Q: The target is the probable small nuclear ribonucleoprotein E of Caenorhabditis, with this sequence: MSQRKIQKVMVQPVNLIFRYLQNRTRVQIWLYEDVTHRLEGYIIGFDEFMNVVFDEAEEVNMKTKGRNKIGRILLKGDNITLIHAAAQEA

The starting binder is a nanobody (VHH): QLQLQESGPGLVKPSETLSLTCTVSGGSVLSRGYSVGWIRQPPGKGLEWIGHISYRGTTFYNPSLENRVTISVDTSKNQFSLKLSSVTAADTAVYYCARFKGVFGLVGPIDYRGQGTLVTVSS

Here is the predicted structure of the unmutated complex.
Amino acid sequence: MSQRKIQKVMVQPVNLIFRYLQNRTRVQIWLYEDVTHRLEGYIIGFDEFMNVVFDEAEEVNMKTKGRNKIGRILLKGDNITLIHAAAQEA
Amino acid sequence: QLQLQESGPGLVKPSETLSLTCTVSGGSVLSRGYSVGWIRQPPGKGLEWIGHISYRGTTFYNPSLENRVTISVDTSKNQFSLKLSSVTAADTAVYYCARFKGVFGLVGPIDYRGQGTLVTVSS
């Protein structure tokens, strides 16, 4: 009953990703079709398709609020629903 | 001690092409593991990434600029350039040339940037 695809949230424009990178802003990323986990970390690289290299990344379980450190990853842009500054969630 | 310096007209008429050159000194315009390119800051707004060209000549541009952007390199003059076609008042901004570190072949942080040059689009 609960795992329905939510209407797609608008993907952040490349300029916002660029600013997060240059300011080294810790961000939270909402994943496409995975509402149970989010990623937090620093964007250290991006391309025009919004693929990002994510550093000091943590996986956050949204039910338990548990965190799992995962380090440096490449995240494909089509898996990203939303990016925002992590401090806005605190 | 790489230095980047923008040059070009500070005033451009609407519908014309904005053309800027960045002169690189203290190092090569093309360096392995880096790319060069352009950013801008419109008045009262945040920084916008325009695009870049990699050491191997691969270009990639901000999609929001609707293919109006061309970035090219002249290694004989140790320079790179920006052409932005069909400008409007929305293209008024301070333009900076910059060098970006590559991170797994992606655009990384700026390591060198010019002082910036104001370009006004006005009739």

Where do they meet?

A: The site joins a helical stretch of the target, including Asn15, Phe18, Leu21 and Gln22, to a strand running from Ile44 to Asp47, with Glu48 and Val53 nearby. The nanobody covers it with its CDR3 loop, several framework residues and a little of CDR2. Numbering is sequential along each chain and follows no antibody scheme. All structures and binding effects here are computed rather than measured.

Q: With the starting design as the incumbent, the best so far, what does I110D do?

A: Predicted affinity falls sharply. In CDR3, Ile110 rests against target Gln22 and hydrogen-bonds to it through the backbone. The variant has no reliable pose, so it is only an inference that a charge is unwelcome in place of that nonpolar contact.

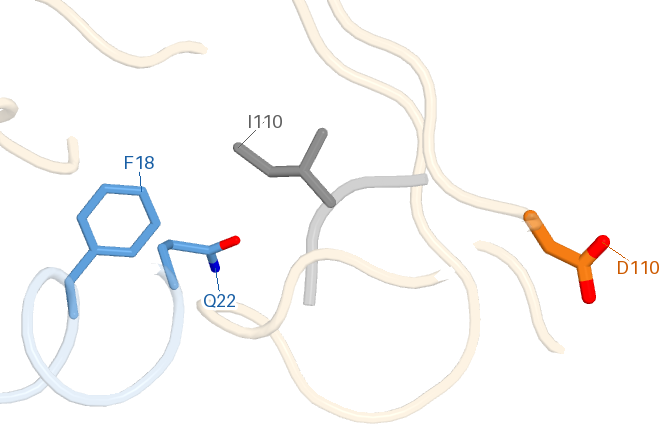
I110D is overlaid on the incumbent's pose, with the old side chain gray, the new one orange, and target Phe18 and Gln22 blue. Throughout, dashed lines are the polar contacts of just the one model drawn; the text goes by what most predictions agree on, which may be fewer bonds.

Q: What about F100L/I110L?

A: Again predicted affinity falls steeply. The binder's Phe100 lies against target Phe18, and its Ile110 against Gln22. Both replacements stay hydrophobic, yet no dependable pose emerges. Shape may matter, though neither edit can be blamed alone.

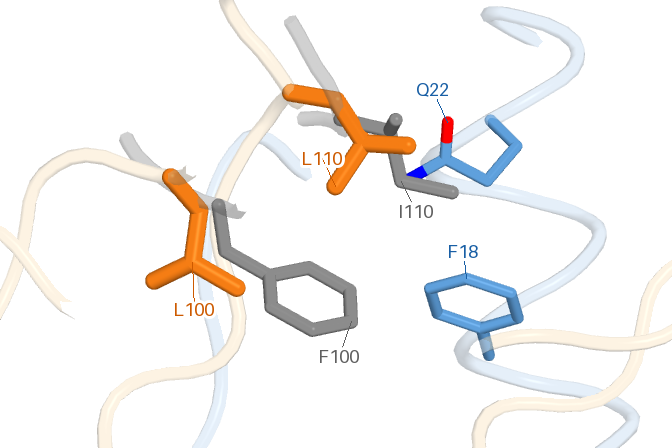
F100L/I110L is shown with target Phe18 and Gln22.

Q: And V107L?

A: Predicted affinity rises, and this variant becomes the incumbent. Val107 in CDR3 touches target Phe46 and shares a backbone hydrogen bond with it. Leucine keeps both and also reaches target Phe18, so its extra length probably helps bridge strand and helix.

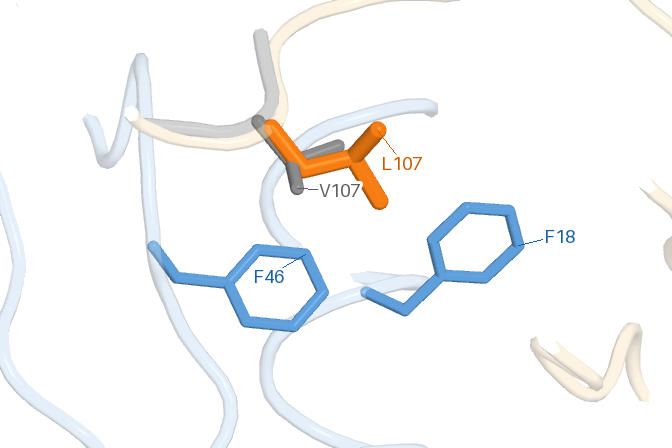
V107L is shown with target Phe18 and Phe46.

Q: How does F104D/L107Y fare?

A: Predicted affinity falls. The binder's Phe104 lies against target Val53 and Arg72, which aspartate only grazes. Tyr107 keeps the backbone bond but trades packing against target Phe18 and Phe46 for Asp47. Either loss of nonpolar contact could be responsible.

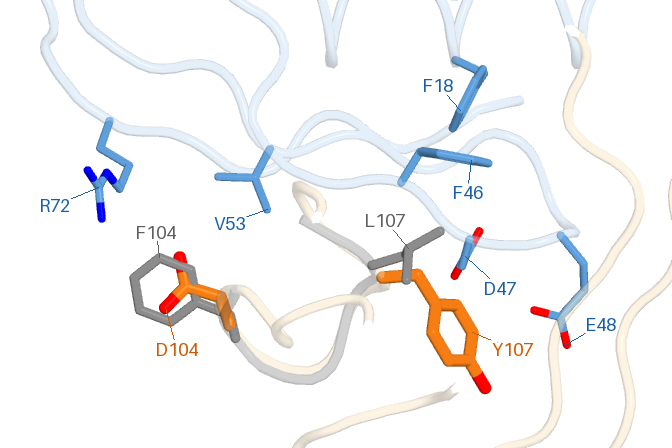
F104D/L107Y appears with target Phe18, Phe46, Asp47, Val53 and Arg72.

Q: What happens with V103I/L106I?

A: This CDR3 pair lowers predicted affinity. Binder position 103 keeps target Ile44 but loses Val53, while position 106 adds Val53 to its contacts with Gly45, Phe46 and Asp47. That exchange does not reveal which edit costs more.

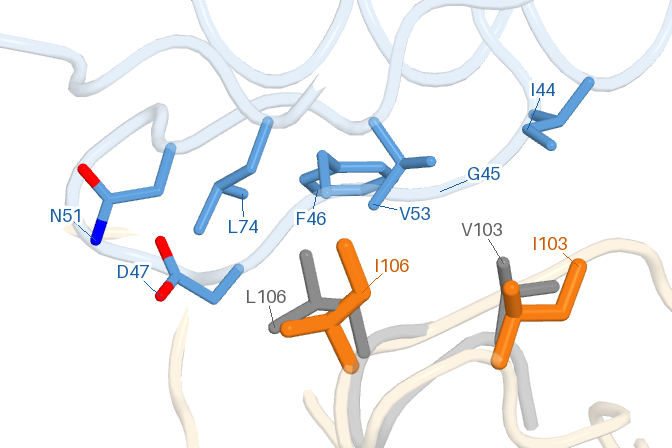
V103I/L106I appears with target Ile44 through Asp47 and Val53.

Q: And F100V?

A: Predicted affinity falls a long way, and the variant cannot be placed with confidence. Valine probably cannot replace the aromatic contact between binder Phe100 and target Phe18, which also fits the earlier variant with leucine here.

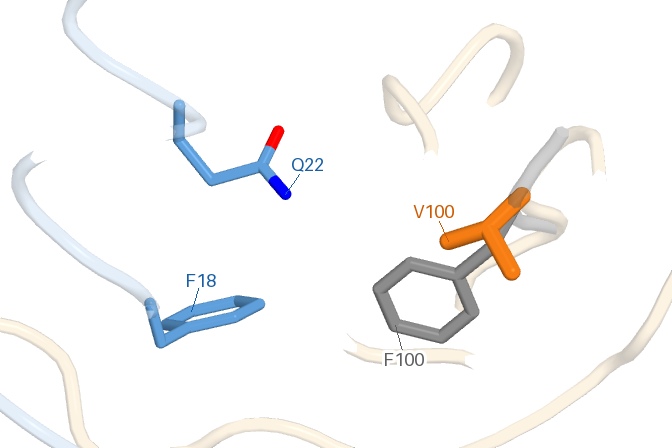
F100V is overlaid on the incumbent's pose beside target Phe18 and Gln22.

Q: What does F104W/L106I do?

A: It brings a large fall in predicted affinity. In the incumbent, Phe104 meets target Val53 and Arg72, and Leu106 lies along the target strand. With no trustworthy new pose, the bigger ring and the altered branching both remain suspects.

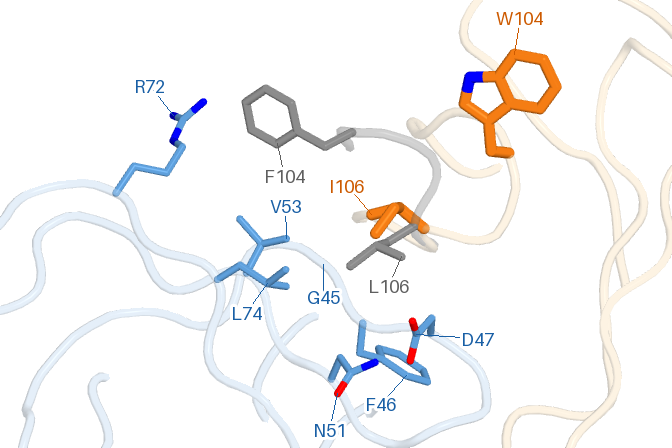
F104W/L106I is shown with target Gly45, Phe46, Asp47, Val53 and Arg72.

Q: What about V103I alone?

A: Predicted affinity is about unchanged, so the incumbent stays. Isoleucine touches target Ile44 and Val53 just as valine does. This points to L106I, alone or in combination, as the trouble in V103I/L106I.

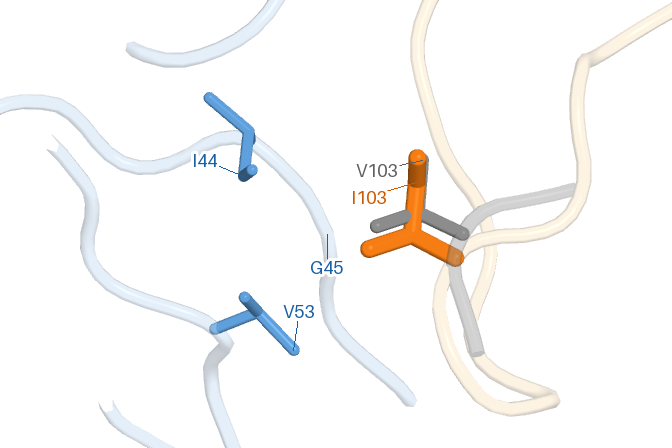
V103I is shown with target Ile44, Gly45 and Val53.

Q: And F60S/V103I?

A: Predicted affinity rises, and both edits are carried forward. In CDR2, Phe60 leans on target Glu48, whereas serine hydrogen-bonds to it. Binder position 103 keeps its partners. Since V103I alone is neutral, F60S likely supplies the gain, perhaps because a hydroxyl suits a carboxylate better than a phenyl ring does.

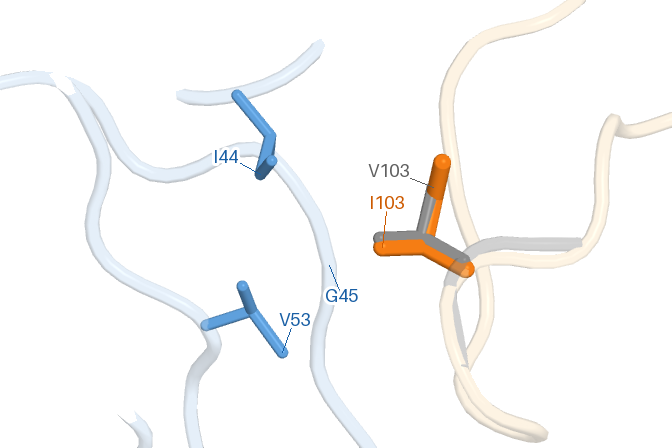
The V103I edit appears with target Ile44, Gly45 and Val53.

Q: How does L107Y/P109H fare?

A: Predicted affinity falls heavily. The binder's Leu107 sits against target Phe46, and its Pro109 against Leu21. Larger, more polar rings may fit these hydrophobic spots poorly, but there is no reliable pose to show it.

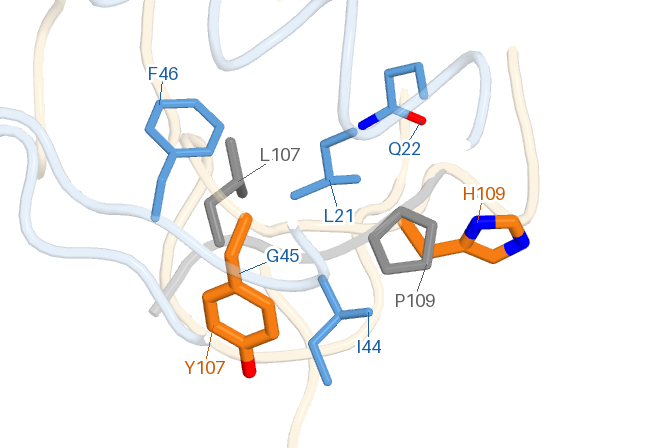
L107Y/P109H is overlaid on the incumbent's pose near target Leu21, Gln22 and Phe46.

Q: What about L106Y/G108D?

A: The fall in predicted affinity is large, and the binding geometry is uncertain. Binder Leu106 covers target Gly45 through Asp47 and Val53, while Gly108 just brushes target Leu21, Gln22, Ile44 and Gly45. There may be no room for aspartate, though tyrosine could also contribute.

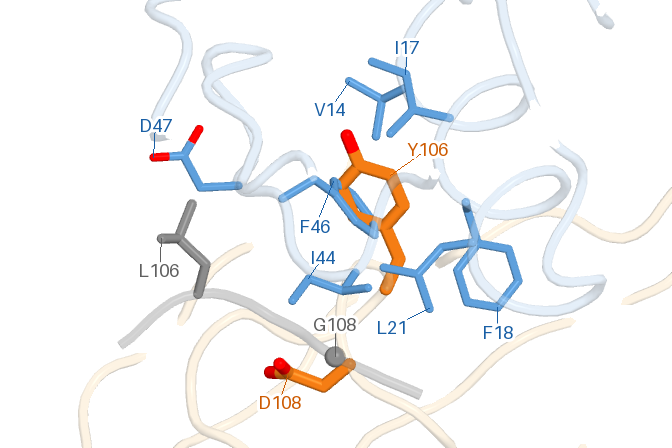
L106Y/G108D is overlaid on the incumbent's pose near target Phe18, Leu21, Ile44, Phe46 and Asp47.

Q: And L106I by itself?

A: Predicted affinity falls sharply. Both side chains contact target Gly45, Phe46, Asp47 and Val53, so the contacts do not explain it. Branching next to the backbone may strain the loop, which would fit the losses in both earlier variants carrying L106I.

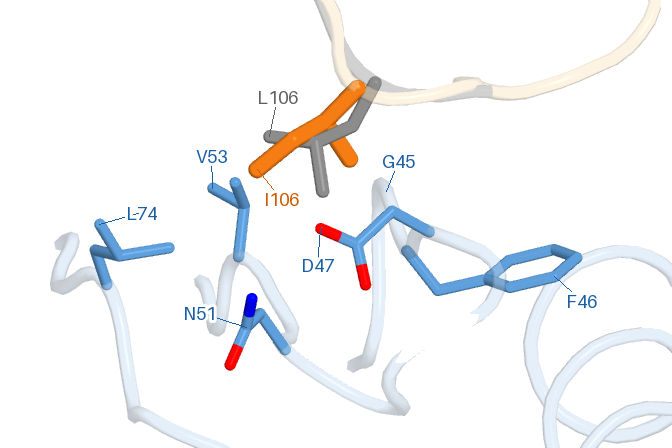
L106I is shown with target Gly45 through Asp47, Asn51, Val53 and Leu74.

Q: What does L106F do?

A: It raises predicted affinity and gives a new incumbent. Phenylalanine keeps all of leucine's partners and extends to target Asn51 and Leu74. The broad ring appears to cover this face of the strands more fully.

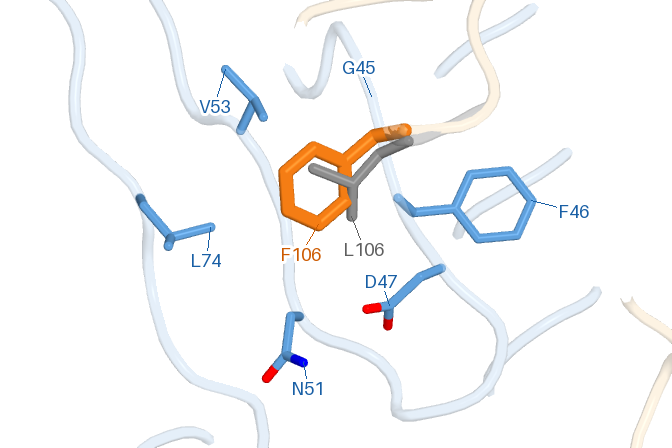
L106F is shown with target Gly45 through Asp47, Asn51, Val53 and Leu74.

Q: What about V36W, in CDR1?

A: Predicted affinity falls. Neither side chain makes lasting contact with the target, but CDR3 contacts change. Binder Phe100 loses target Phe18, binder Ile110 picks it up, and the incumbent's backbone hydrogen bond from Gly108 to target Gln22 disappears. The bulky tryptophan may displace the loop from within the nanobody.

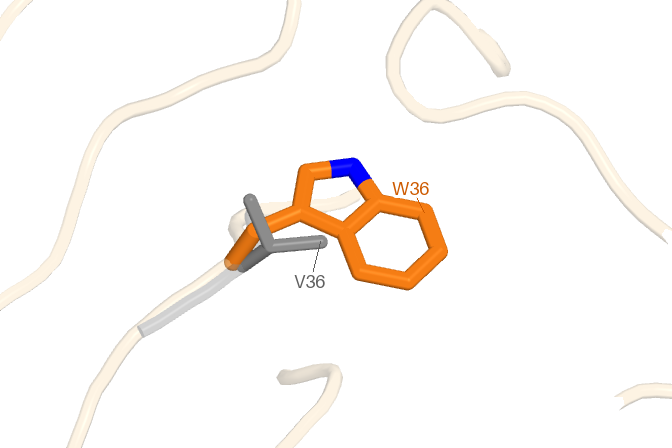
V36W is shown, with no target residue near enough to draw.

Q: And R32S/V36W?

A: Here too predicted affinity falls below the incumbent's. Neither CDR1 position steadily touches the target, before or after, and the same CDR3 contacts shift. This suggests that serine does not undo the tryptophan's effect.

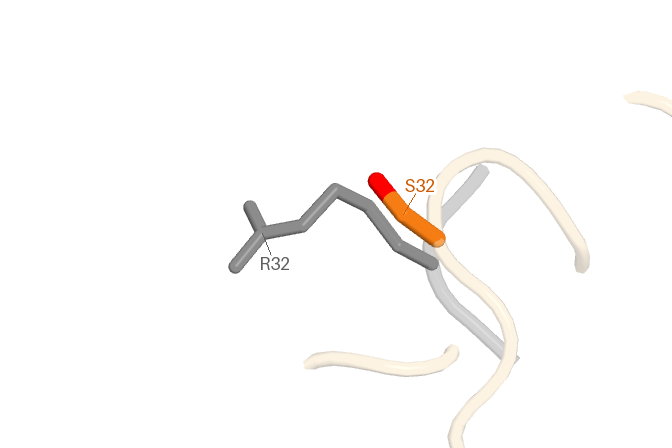
The R32S edit is shown, with no target residue near enough to draw.

Q: How does P109K fare?

A: Predicted affinity falls steeply, and no convincing pose remains. The binder's Pro109 offers target Leu21 a compact nonpolar ring and restricts the loop's backbone. A flexible, charged lysine plausibly serves neither role.

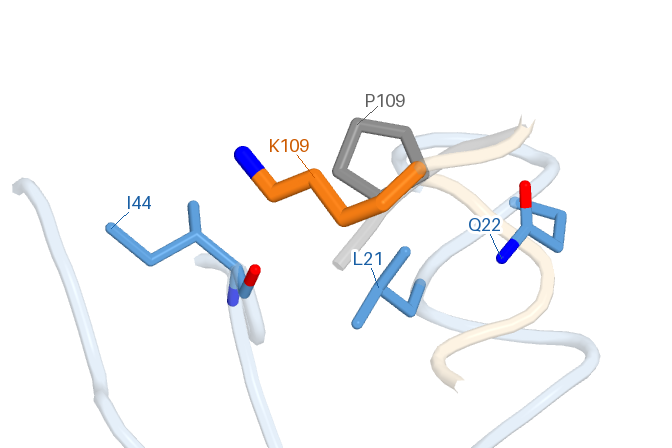
P109K is overlaid on the incumbent's pose beside target Leu21, Gln22 and Ile44.

Q: What happens with F104M/L107N?

A: There is a large fall in predicted affinity. The incumbent's Phe104 touches target Arg72, and its Leu107 meets Phe46. A polar asparagine against that aromatic ring is a plausible cause, but the variant's pose is unresolved and the edits are not separated.

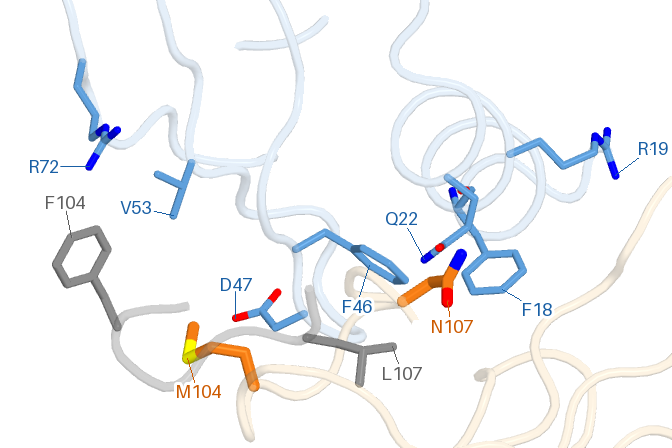
F104M/L107N is overlaid on the incumbent's pose near target Phe18, Phe46, Val53 and Arg72.

Q: And S35L/F104G?

A: Predicted affinity rises, and both edits join the incumbent. Glycine gives up the contact with target Arg72, and position 35 in CDR1 has no steady target contact either way. However, binder Leu107 regains target Phe18, a contact absent from the previous incumbent. The loop may settle better, through either edit or both.

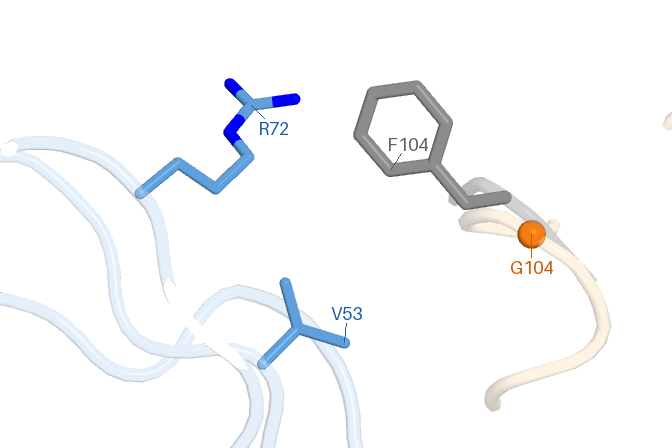
The F104G edit appears with target Val53 and Arg72.

Q: What does L107F do?

A: Predicted affinity falls sharply. Phenylalanine retains the contacts with target Phe18 and Phe46 and the backbone bond, so these offer no explanation. A ring may simply fit less well than leucine, consistent with the tyrosine variants.

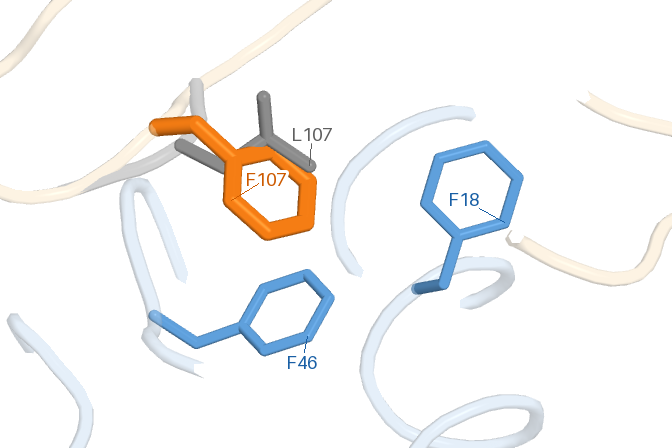
L107F is shown with target Phe18 and Phe46.

Q: Which design is best overall?

A: It is S35L/F60S/V103I/F104G/L106F/V107L, with a confidently modelled interface and predicted affinity far above the start. Its sequence is: QLQLQESGPGLVKPSETLSLTCTVSGGSVLSRGYLVGWIRQPPGKGLEWIGHISYRGTTSYNPSLENRVTISVDTSKNQFSLKLSSVTAADTAVYYCARFKGIGGFLGPIDYRGQGTLVTVSS

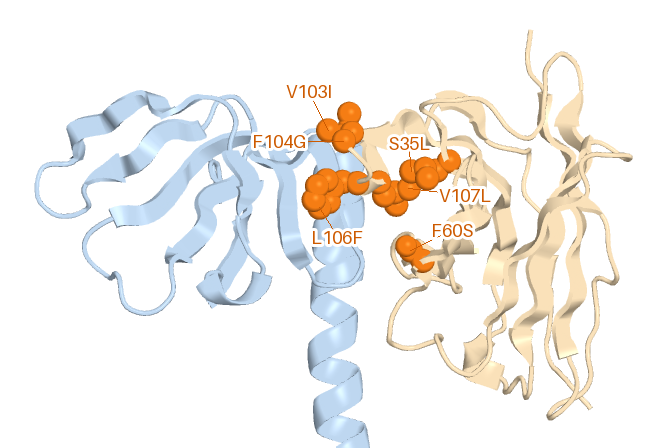
The final complex has the target in pale blue and the binder in pale orange, with side chains that differ from the start as orange spheres.

Q: What does this target want from a binder?

A: The predictions favor closely fitted hydrophobic side chains in CDR3. Binder Phe100 meets target Phe18, Leu107 bridges target Phe18 and Phe46, and Phe106 spreads across the target strands toward Leu74. Valine or isoleucine at 103 covers target Ile44 and Val53, and Pro109 meets target Leu21. Backbone hydrogen bonds tie binder Leu107 to target Phe46, and binder Gly108 and Ile110 to target Gln22.

The unedited framework also contributes, with Ile39, Leu47 and Trp49 around target Phe18, and Trp49 and Asn62 bonding to target Asn15. Serine is favored over phenylalanine at binder position 60, although in the final model the hydrogen bond to target Glu48 comes from the backbone of binder Tyr61. The ring at 104 is dispensable, at least when glycine comes with Leu35.

The predictions argue against smaller aliphatic residues at 100, isoleucine at 106, aromatic rings at 107, lysine at 109, aspartate at 110 and tryptophan at 36. Asparagine at 107 and aspartate at 108 also look unfavorable, though that evidence comes only from paired edits.